The target is the UPF0102 protein Spith_1087, from Spirochaetaceae, possibly a single domain of it. The site spans neighboring strands, flanking helices and a loop, and mixes charged and hydrophobic side chains.

Target sequence: MNRRAQGARGEEQAVSYLLAEGYRILERNFTGSAGEVDIIAVRGRTLVFVEVKSWKGFGMSDLEYALSPRKKERIVRTAREFLLRGGFDEERFDIRFDVVFIGRSGEVRHIPAAFDGTEDGTDCSGD

Starting nanobody, numbered sequentially: DVQLQASGGGSVQAGGSLRLSCVASQNSISNYVLGWYRQVPGSQRERVALIVDDLTTYAGSVEGRFTISRDNAKNSIYLQMNNLKPEDSAVYYCRAISRYDYWGQGTQVTVSS

This is the structural model for those sequences.
């Protein structure tokens, strides 16, 4: 089975998980000028931008941070574009960036707030 | 699955009003994100309005003029369009989102100056 078929299967599993957890889906594969967001979901007043990652083995702590800084930046910029188009704003909604890992047997690990919406996390790298 | 049937389009003069309806069948729409989109030939579909549970959002170009609503008992979604402008002319599509996207067939709105 190729990577694209596994990716599509993983996205479906992530959607099923989010729906079961009480989220509503606003968009799938939203494409903006800066990139793409896999799933945009909402629960109550929390608007969540979700990156779905498939994983062949299930070791979670190192993998929850496997996104490159450039990928995070593109997700944040694309999310900002979505917010401007639809009248969603930070005064009405809490904005969150999540990762959902899908194992090869369908295991789901949801990492809420996997990264900060300030394009690179902290400004100073904190040293 | 849900099937969506849109209606209520037509021709009006600028400043006029229209009310679009979208009736769902085969499943209840109560747990779906519901919306109206529009498209002119050669362009991407533009999000016009969404309902998420009891929250509504609007594109800036229609806010204050358009109102999205639903009636779960009638399994229906509506778009009240007031003070119509020629740039509102488009095919309007209703959408229901859950695991999958479901789209109505569209209804043409034409606003003449």
């Amino acid at each position: 089975m190729n990577r694209r078929a596994q990716g599509a299967r993983g996205e479906e599993q992530a959607v099923s998980y989010l729906l079961a957890e009480g989220y509503r889906i606003l968009e799938r594969n939203f494409t903006g000028s800066a990139g793409e967001v896999d799933i945009i979901a909402v629960r109550g007043r929390t608007l969540v931008f979700v990156e779905v990652k498939s994983w062949k083995g299930f070791g979670m702590s190192d993998l929850e941070y496997a996104l490159s800084p450039r990928k995070k930046e593109r997700i944040v910029r694309t999310a900002r574009e979505f917010l401007l188009r639809g009248g969603f704003d930070e005064e009405r909604f809490d904005i969150r960036f999540d990762v959902v890992f899908i194992g090869r047997s369908g295991e789901v690990r949801h990492i809420p707030a996997a990264f900060d919406g300030t394009e690179d996390g902290t400004d100073c790298s904190g040293d | 699955d849900v099937q969506l049937q849109a209606s209520g389009g037509g021709s009006v003069q600028a400043g006029g009003s229209l009310r679009l309806s979208c009736v769902a069948s085969q499943n209840s729409i109560s747990n779906y994100v519901l919306g109206w989109y529009r498209q002119v030939p050669g362009s991407q579909r533009e999000r016009v309005a969404l309902i998420v549970d009891d929250l509504t959002t609007y594109a800036g170009s229609v806010e204050g003029r358009f109102t999205i609503s639903r009636d779960n008992a009638k399994n229906s979604i509506y778009l009240q369009m007031n003070n119509l402008k020629p740039e509102d002319s488009a095919v309007y599509y209703c959408r229901a989102i859950s695991r999958y996207d479901y789209w109505g067939q569209g209804t043409q709105v034409t606003v003449s100056s």

All structures and binding outcomes here come from computation, not experiment. Each step is compared with the parent sequence, the best design up to that point. Replacements always refer to the binder.

The first step combines T56D in CDR2, where threonine makes a backbone hydrogen bond with target R92, and I97K in CDR3, where isoleucine rests on target I25. The pair is predicted to be neutral and is not kept. D56 has no lasting contact, while K97 lies along target I25, L26 and E27, so loss and gain may cancel.

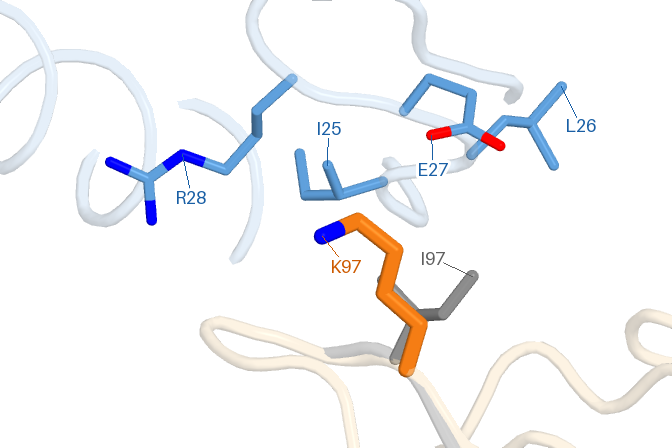
I97K near target I25, L26, E27 and R28, with old side chains gray, new ones orange and target residues blue. Here and below, any dashes link polar atoms that lie close in one sampled model; a bond that most other predictions lack is treated as absent in the text.

Next come V52L and D53E in CDR2. Both original residues meet target R24, valine by packing and aspartate through a salt bridge. The change is predicted to be strongly harmful. No reliable binding mode emerges, and crowding by the longer side chains is only a possible explanation.

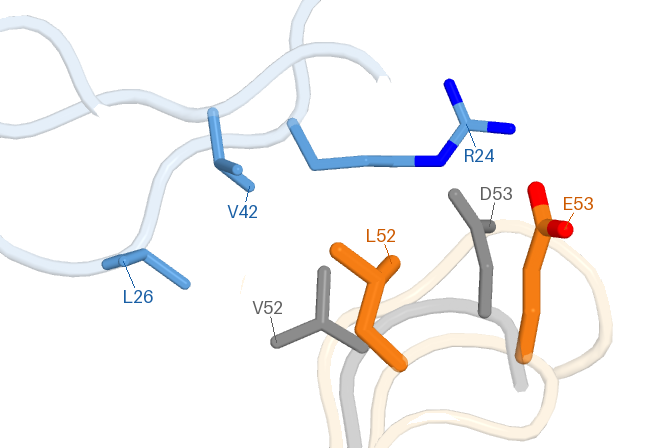
V52L and D53E on the earlier pose, near target R24, L26 and V42.

D53Q removes the charge facing target R24, and A59W enlarges a CDR2 residue that grazes target R85. Together they are predicted to be highly deleterious. The complex cannot be placed with confidence, so the lost charge and added bulk both remain suspects.

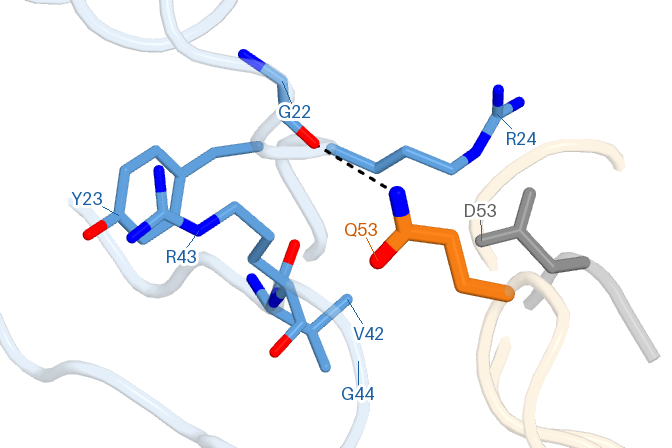
D53Q near target R24, V42 and R43.

N31E alters a CDR1 residue at the edge of target R24. R99G removes a CDR3 side chain that hydrogen-bonds to target S16, at a position whose backbone bonds to target R28. This step is predicted to be very harmful and yields no dependable pose. Glycine may leave CDR3 too flexible, although E31 could also contribute.

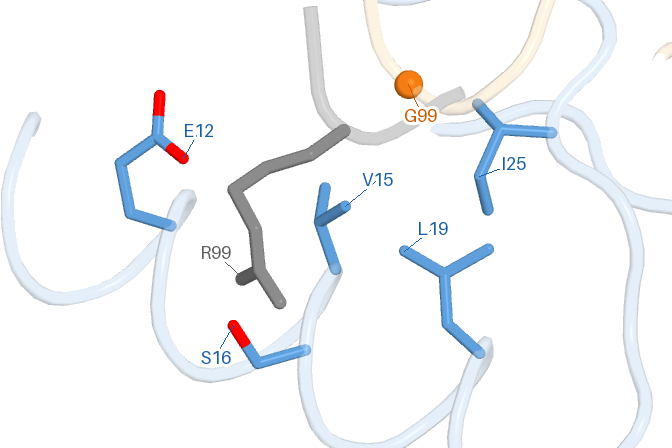
R99G near target E12, V15, S16 and L19.

In CDR1, V33I enlarges a valine lying against target R24 and L26. It comes with S98D in CDR3, where serine brushes target L19 and I25. The combination is predicted to be beneficial and becomes the parent sequence. I33 meets target R24 and V42, and D98 sits marginally near R24, perhaps drawn by its charge. Binder D53 switches from target R24 to R45, and binder R95 loses its salt bridge to target E27. These mixed changes do not clearly explain the gain.

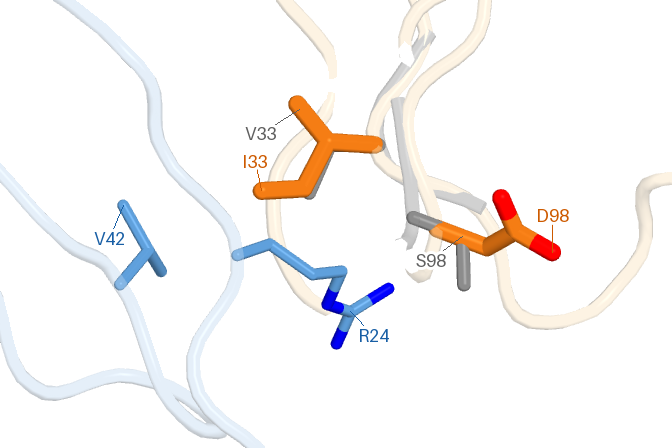
V33I and S98D near target R24 and V42, with the old binder laid onto the new pose.

I33L reshapes the contact with target R24 and V42, while D53Y replaces the aspartate now paired with target R45. The result is predicted to be severely deleterious. With no credible pose to inspect, an aromatic ring displacing a salt bridge is a plausible but unproven cause.

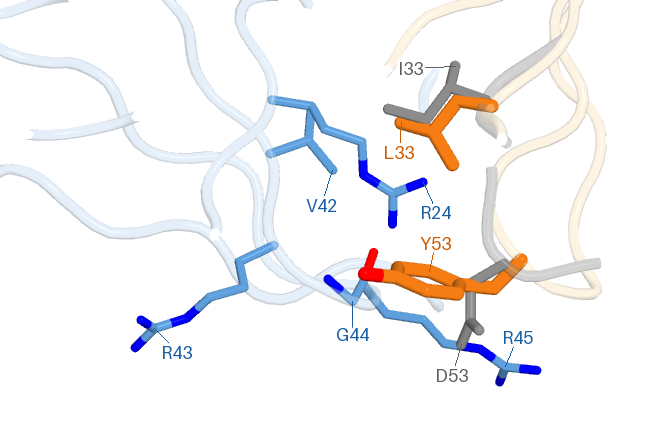
D53Y and I33L on the earlier pose, near target R24, V42 and R45.

The next replacements are T57V and R99L. In CDR2, T57 hydrogen-bonds to the backbone of target G86 and lies against G87, F88 and F93, whereas R99 here only skims target L19. The pair is predicted to be strongly harmful, and the binder finds no convincing position. This arrangement may depend on the threonine hydroxyl.

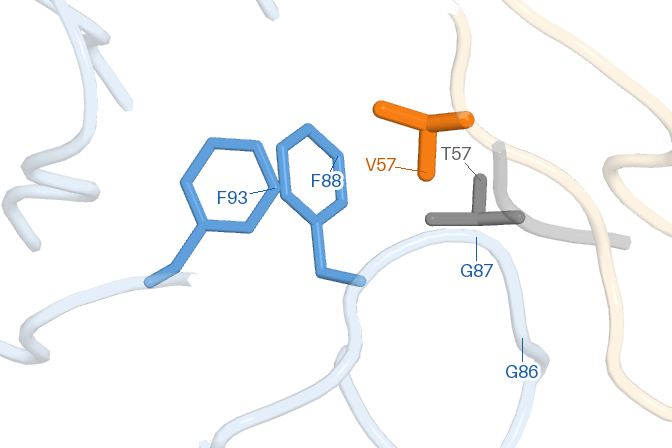
T57V near target G86, G87, F88 and F93.

I33V restores valine where isoleucine meets target R24 and V42, and D101V replaces a CDR3 aspartate with no persistent target contact. This is predicted to be helpful, and the variant becomes the parent sequence, retaining D98. The binder shifts: V33 rests on target R24, V101 lightly touches target R28, and framework Y37 hydrogen-bonds to target E27. Binder Y32 gains a backbone hydrogen bond with R24, and D53 pairs with R24 again. The benefit may come from this repositioning as a whole.

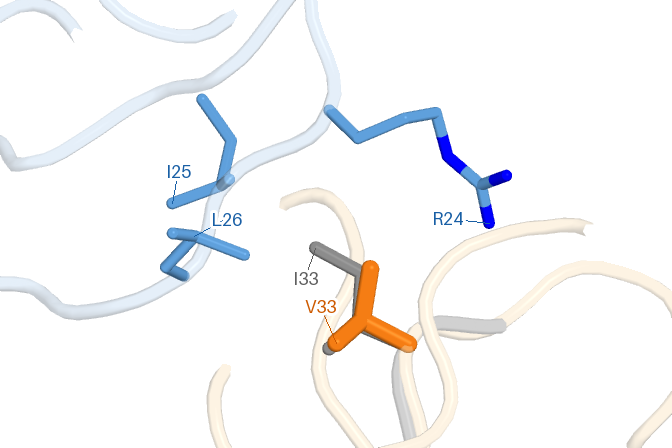
I33V near target R24, I25 and L26, with the old binder laid onto the new pose.

D53E lengthens the partner of target R24, and A59D adds a charge at the fringe of target R85. The pair is predicted to be harmless but is not retained. Both new residues make only glancing contact, suggesting that the salt bridge at 53 is dispensable in this pose.

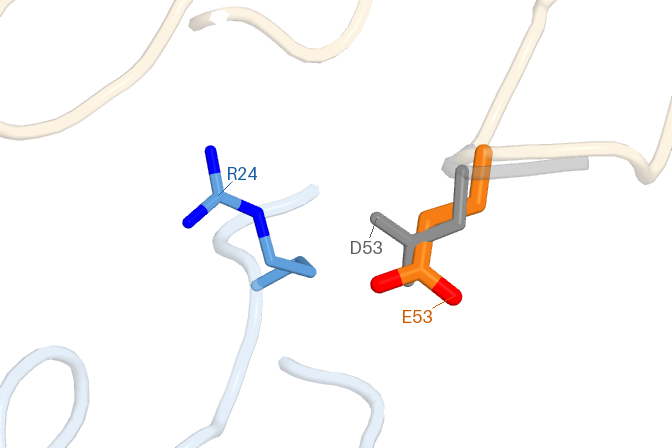
D53E beside target R24.

In CDR3, I97M replaces a residue lying on target I25, E27 and R28, and R99F one that contacts target V15 and S16. The step is predicted to be deleterious. M97 keeps the same neighbors, and F99 spreads over target E12, V15, S16 and L19. However, the hydrogen bond to S16 disappears and binder Y37 stops packing against target E27, so the ring may disturb the wider fit.

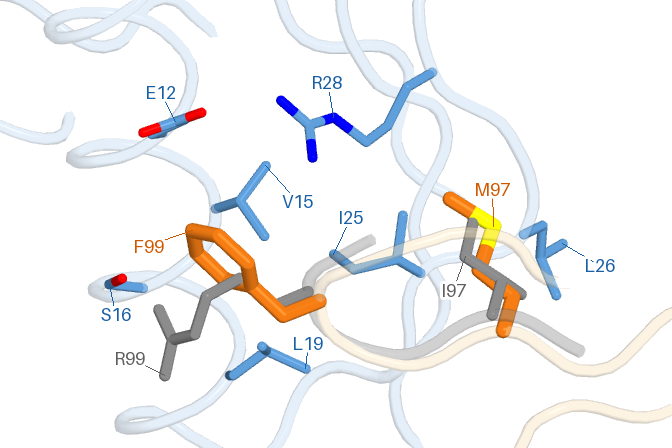
R99F and I97M near target E12, V15, S16, L19 and I25.

T57V and R99L are now applied to the current parent sequence, in which T57 rests on target G87 and F88, and R99 on target V15 and S16. Here they are predicted to be beneficial, and both are carried forward. V57 keeps the loop contacts. L99 covers target E12, V15 and S16 and preserves the backbone bond to R28, while binder Y100 gains a hydrogen bond to E12. The contrast with the earlier attempt probably reflects the shifted pose, where threonine has no hydrogen bond to lose and leucine can reach the helix.

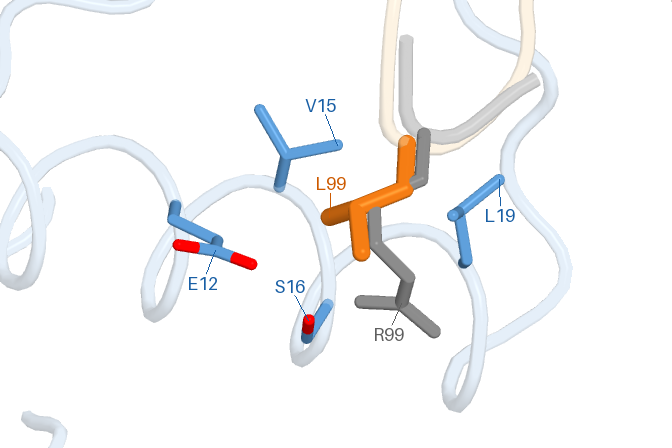
R99L near target E12, V15, S16 and L19.

V33E puts a charge where valine touches target R24, and L99R returns arginine to the contact with target E12, V15 and S16. The effect is predicted to be very harmful. E33 forms a salt bridge with R24 and R99 bonds to S16, but binder Y58 loses its backbone bond to target G87. Since an earlier parent sequence accommodated R99, suspicion leans toward E33, whose ion pair may not repay the cost of shedding water.

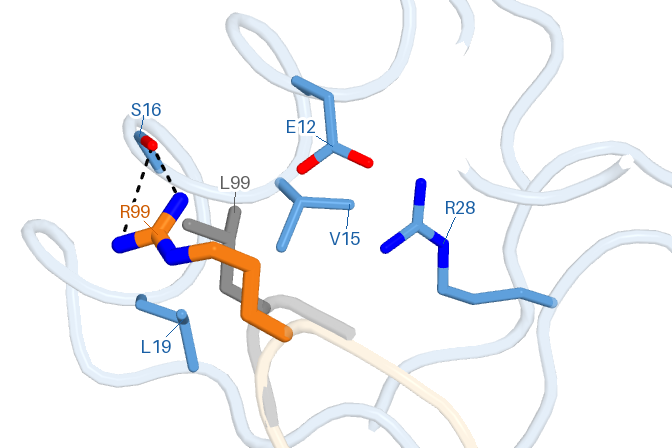
L99R near target E12, V15, S16, L19 and R28.

R95T shortens the CDR3 arginine that pairs with target E27 and hydrogen-bonds to the backbone of L26, while L99F enlarges the leucine on the helix. These replacements are predicted to be highly deleterious. T95 makes no stable contact, and although F99 reaches target L19, binder Y100 loses target E12. Both changes probably contribute.

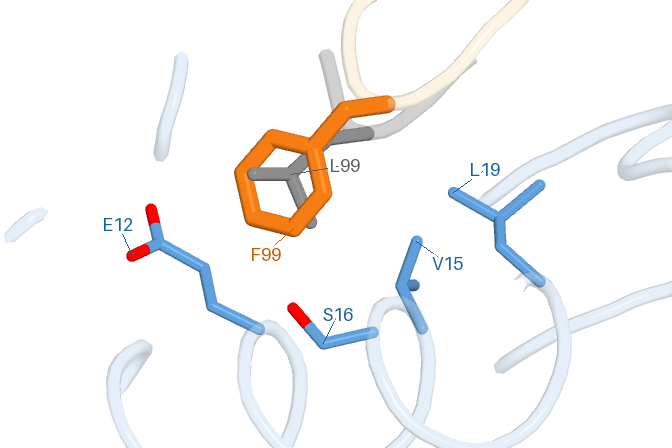
L99F near target E12, V15, S16 and L19.

V57T and I97Q put polar groups where valine meets target G87 and F88 and isoleucine meets target I25 and E27. This is predicted to be strongly harmful. T57 keeps only F88 and Q97 only I25, and binder L50 also leaves F88. Looser packing is a likely cause, though polarity alone cannot be blamed, since T57 and K97 were tolerated earlier.

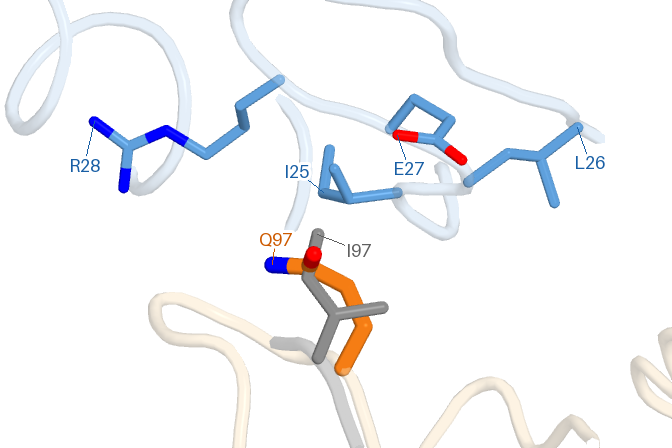
I97Q near target I25, L26, E27 and R28.

L50R replaces a CDR2 leucine resting on target F88, and R95K alters the residue holding target L26 and E27. The combination is predicted to be severely deleterious. Both new side chains form salt bridges with E27, but the F88 contact and the bond to the L26 backbone vanish, and framework R47 leaves target F82. Extra charge pairing apparently cannot replace these interactions.

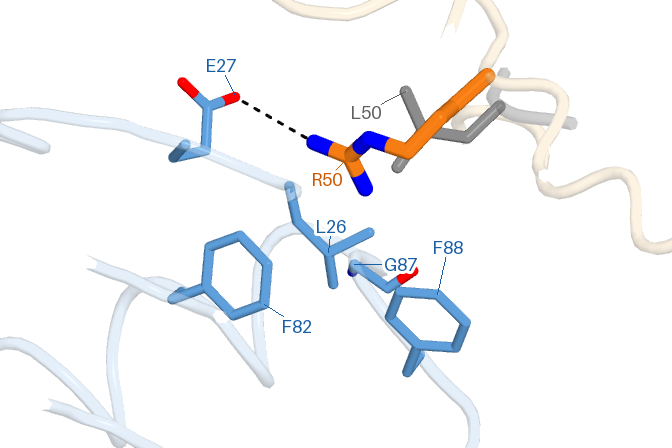
L50R near target L26, E27, F82 and F88.

R95A truncates the same arginine, and L99M replaces the leucine on target E12, V15 and S16. This step is predicted to be very harmful. M99 stays on the helix, trading E12 for L19, but A95 contacts nothing steadily and binder Y37 also lets go of target E27. Every variant lacking R95 fares badly, which suggests an anchoring role, although none changes it alone.

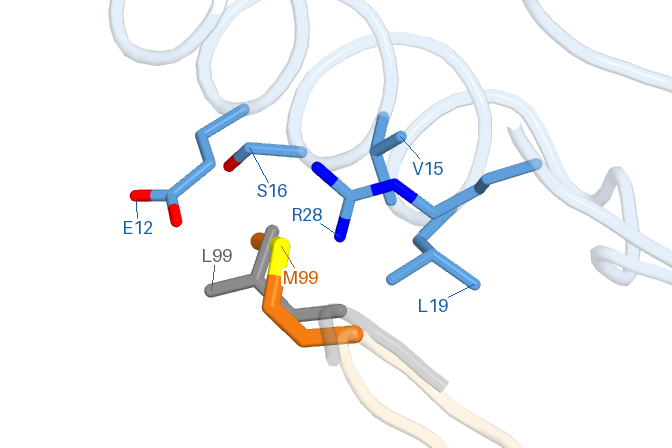
L99M near target E12, V15, S16, L19 and R28.

D53N neutralizes the partner of target R24, and Y58F removes a hydroxyl from a CDR2 residue bonded backbone to backbone with target G87. The pair is predicted to be neutral and is not adopted. N53 hydrogen-bonds to R24 and F58 preserves the backbone bond, so neither the charge nor the hydroxyl seems essential here.

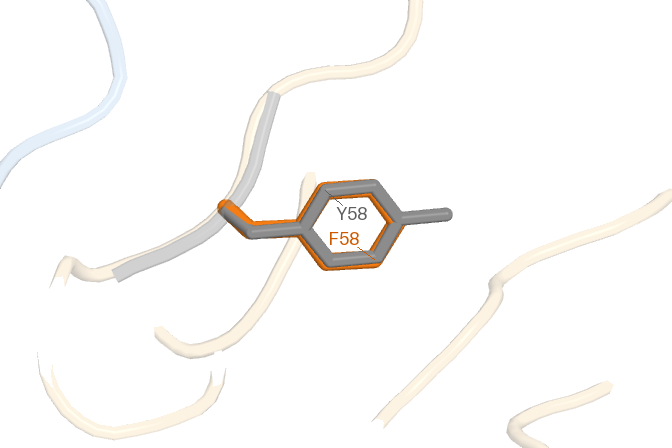
Y58F, with no target residue close enough to be drawn.

The best design carries T57V, S98D, R99L and D101V. It is predicted to bind far better than the starting nanobody, with a confidently modelled interface.

Final sequence: DVQLQASGGGSVQAGGSLRLSCVASQNSISNYVLGWYRQVPGSQRERVALIVDDLTVYAGSVEGRFTISRDNAKNSIYLQMNNLKPEDSAVYYCRAIDLYVYWGQGTQVTVSS

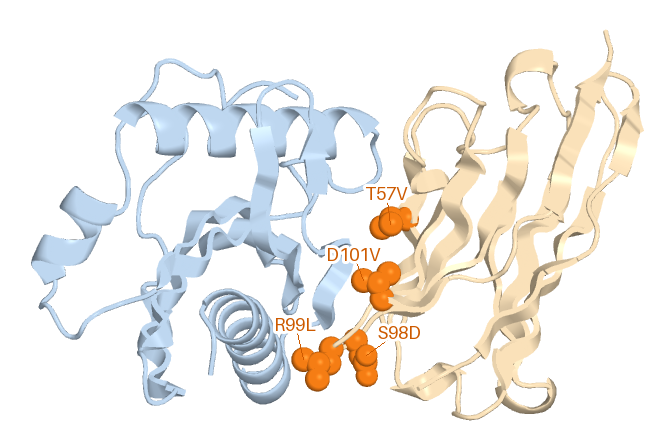
The final complex, with the target pale blue, the binder pale orange and side chains that differ from the start as orange spheres.

For this target, the predictions favor a polar center surrounded by modest hydrophobic side chains. Binder R95 and Y37 hold target E27, with R95 also reaching the L26 backbone. Binder L99 and Y100 engage the helix around target E12, I97 covers target I25, and V101 meets target R28. Binder L50, V57 and R47 gather around target F88, L55 rests on target F93, and binder positions 58 and 60 add backbone hydrogen bonds. Target R24 suits valines at binder positions 33 and 52 and a polar residue at 53, which need not be charged.

The predictions disfavor designs that replace R95, put glycine or phenylalanine at 99, or trade packing at 33 or 50 for a salt bridge. Because all replacements came in pairs, these preferences are inferences, and they can reverse when the pose shifts.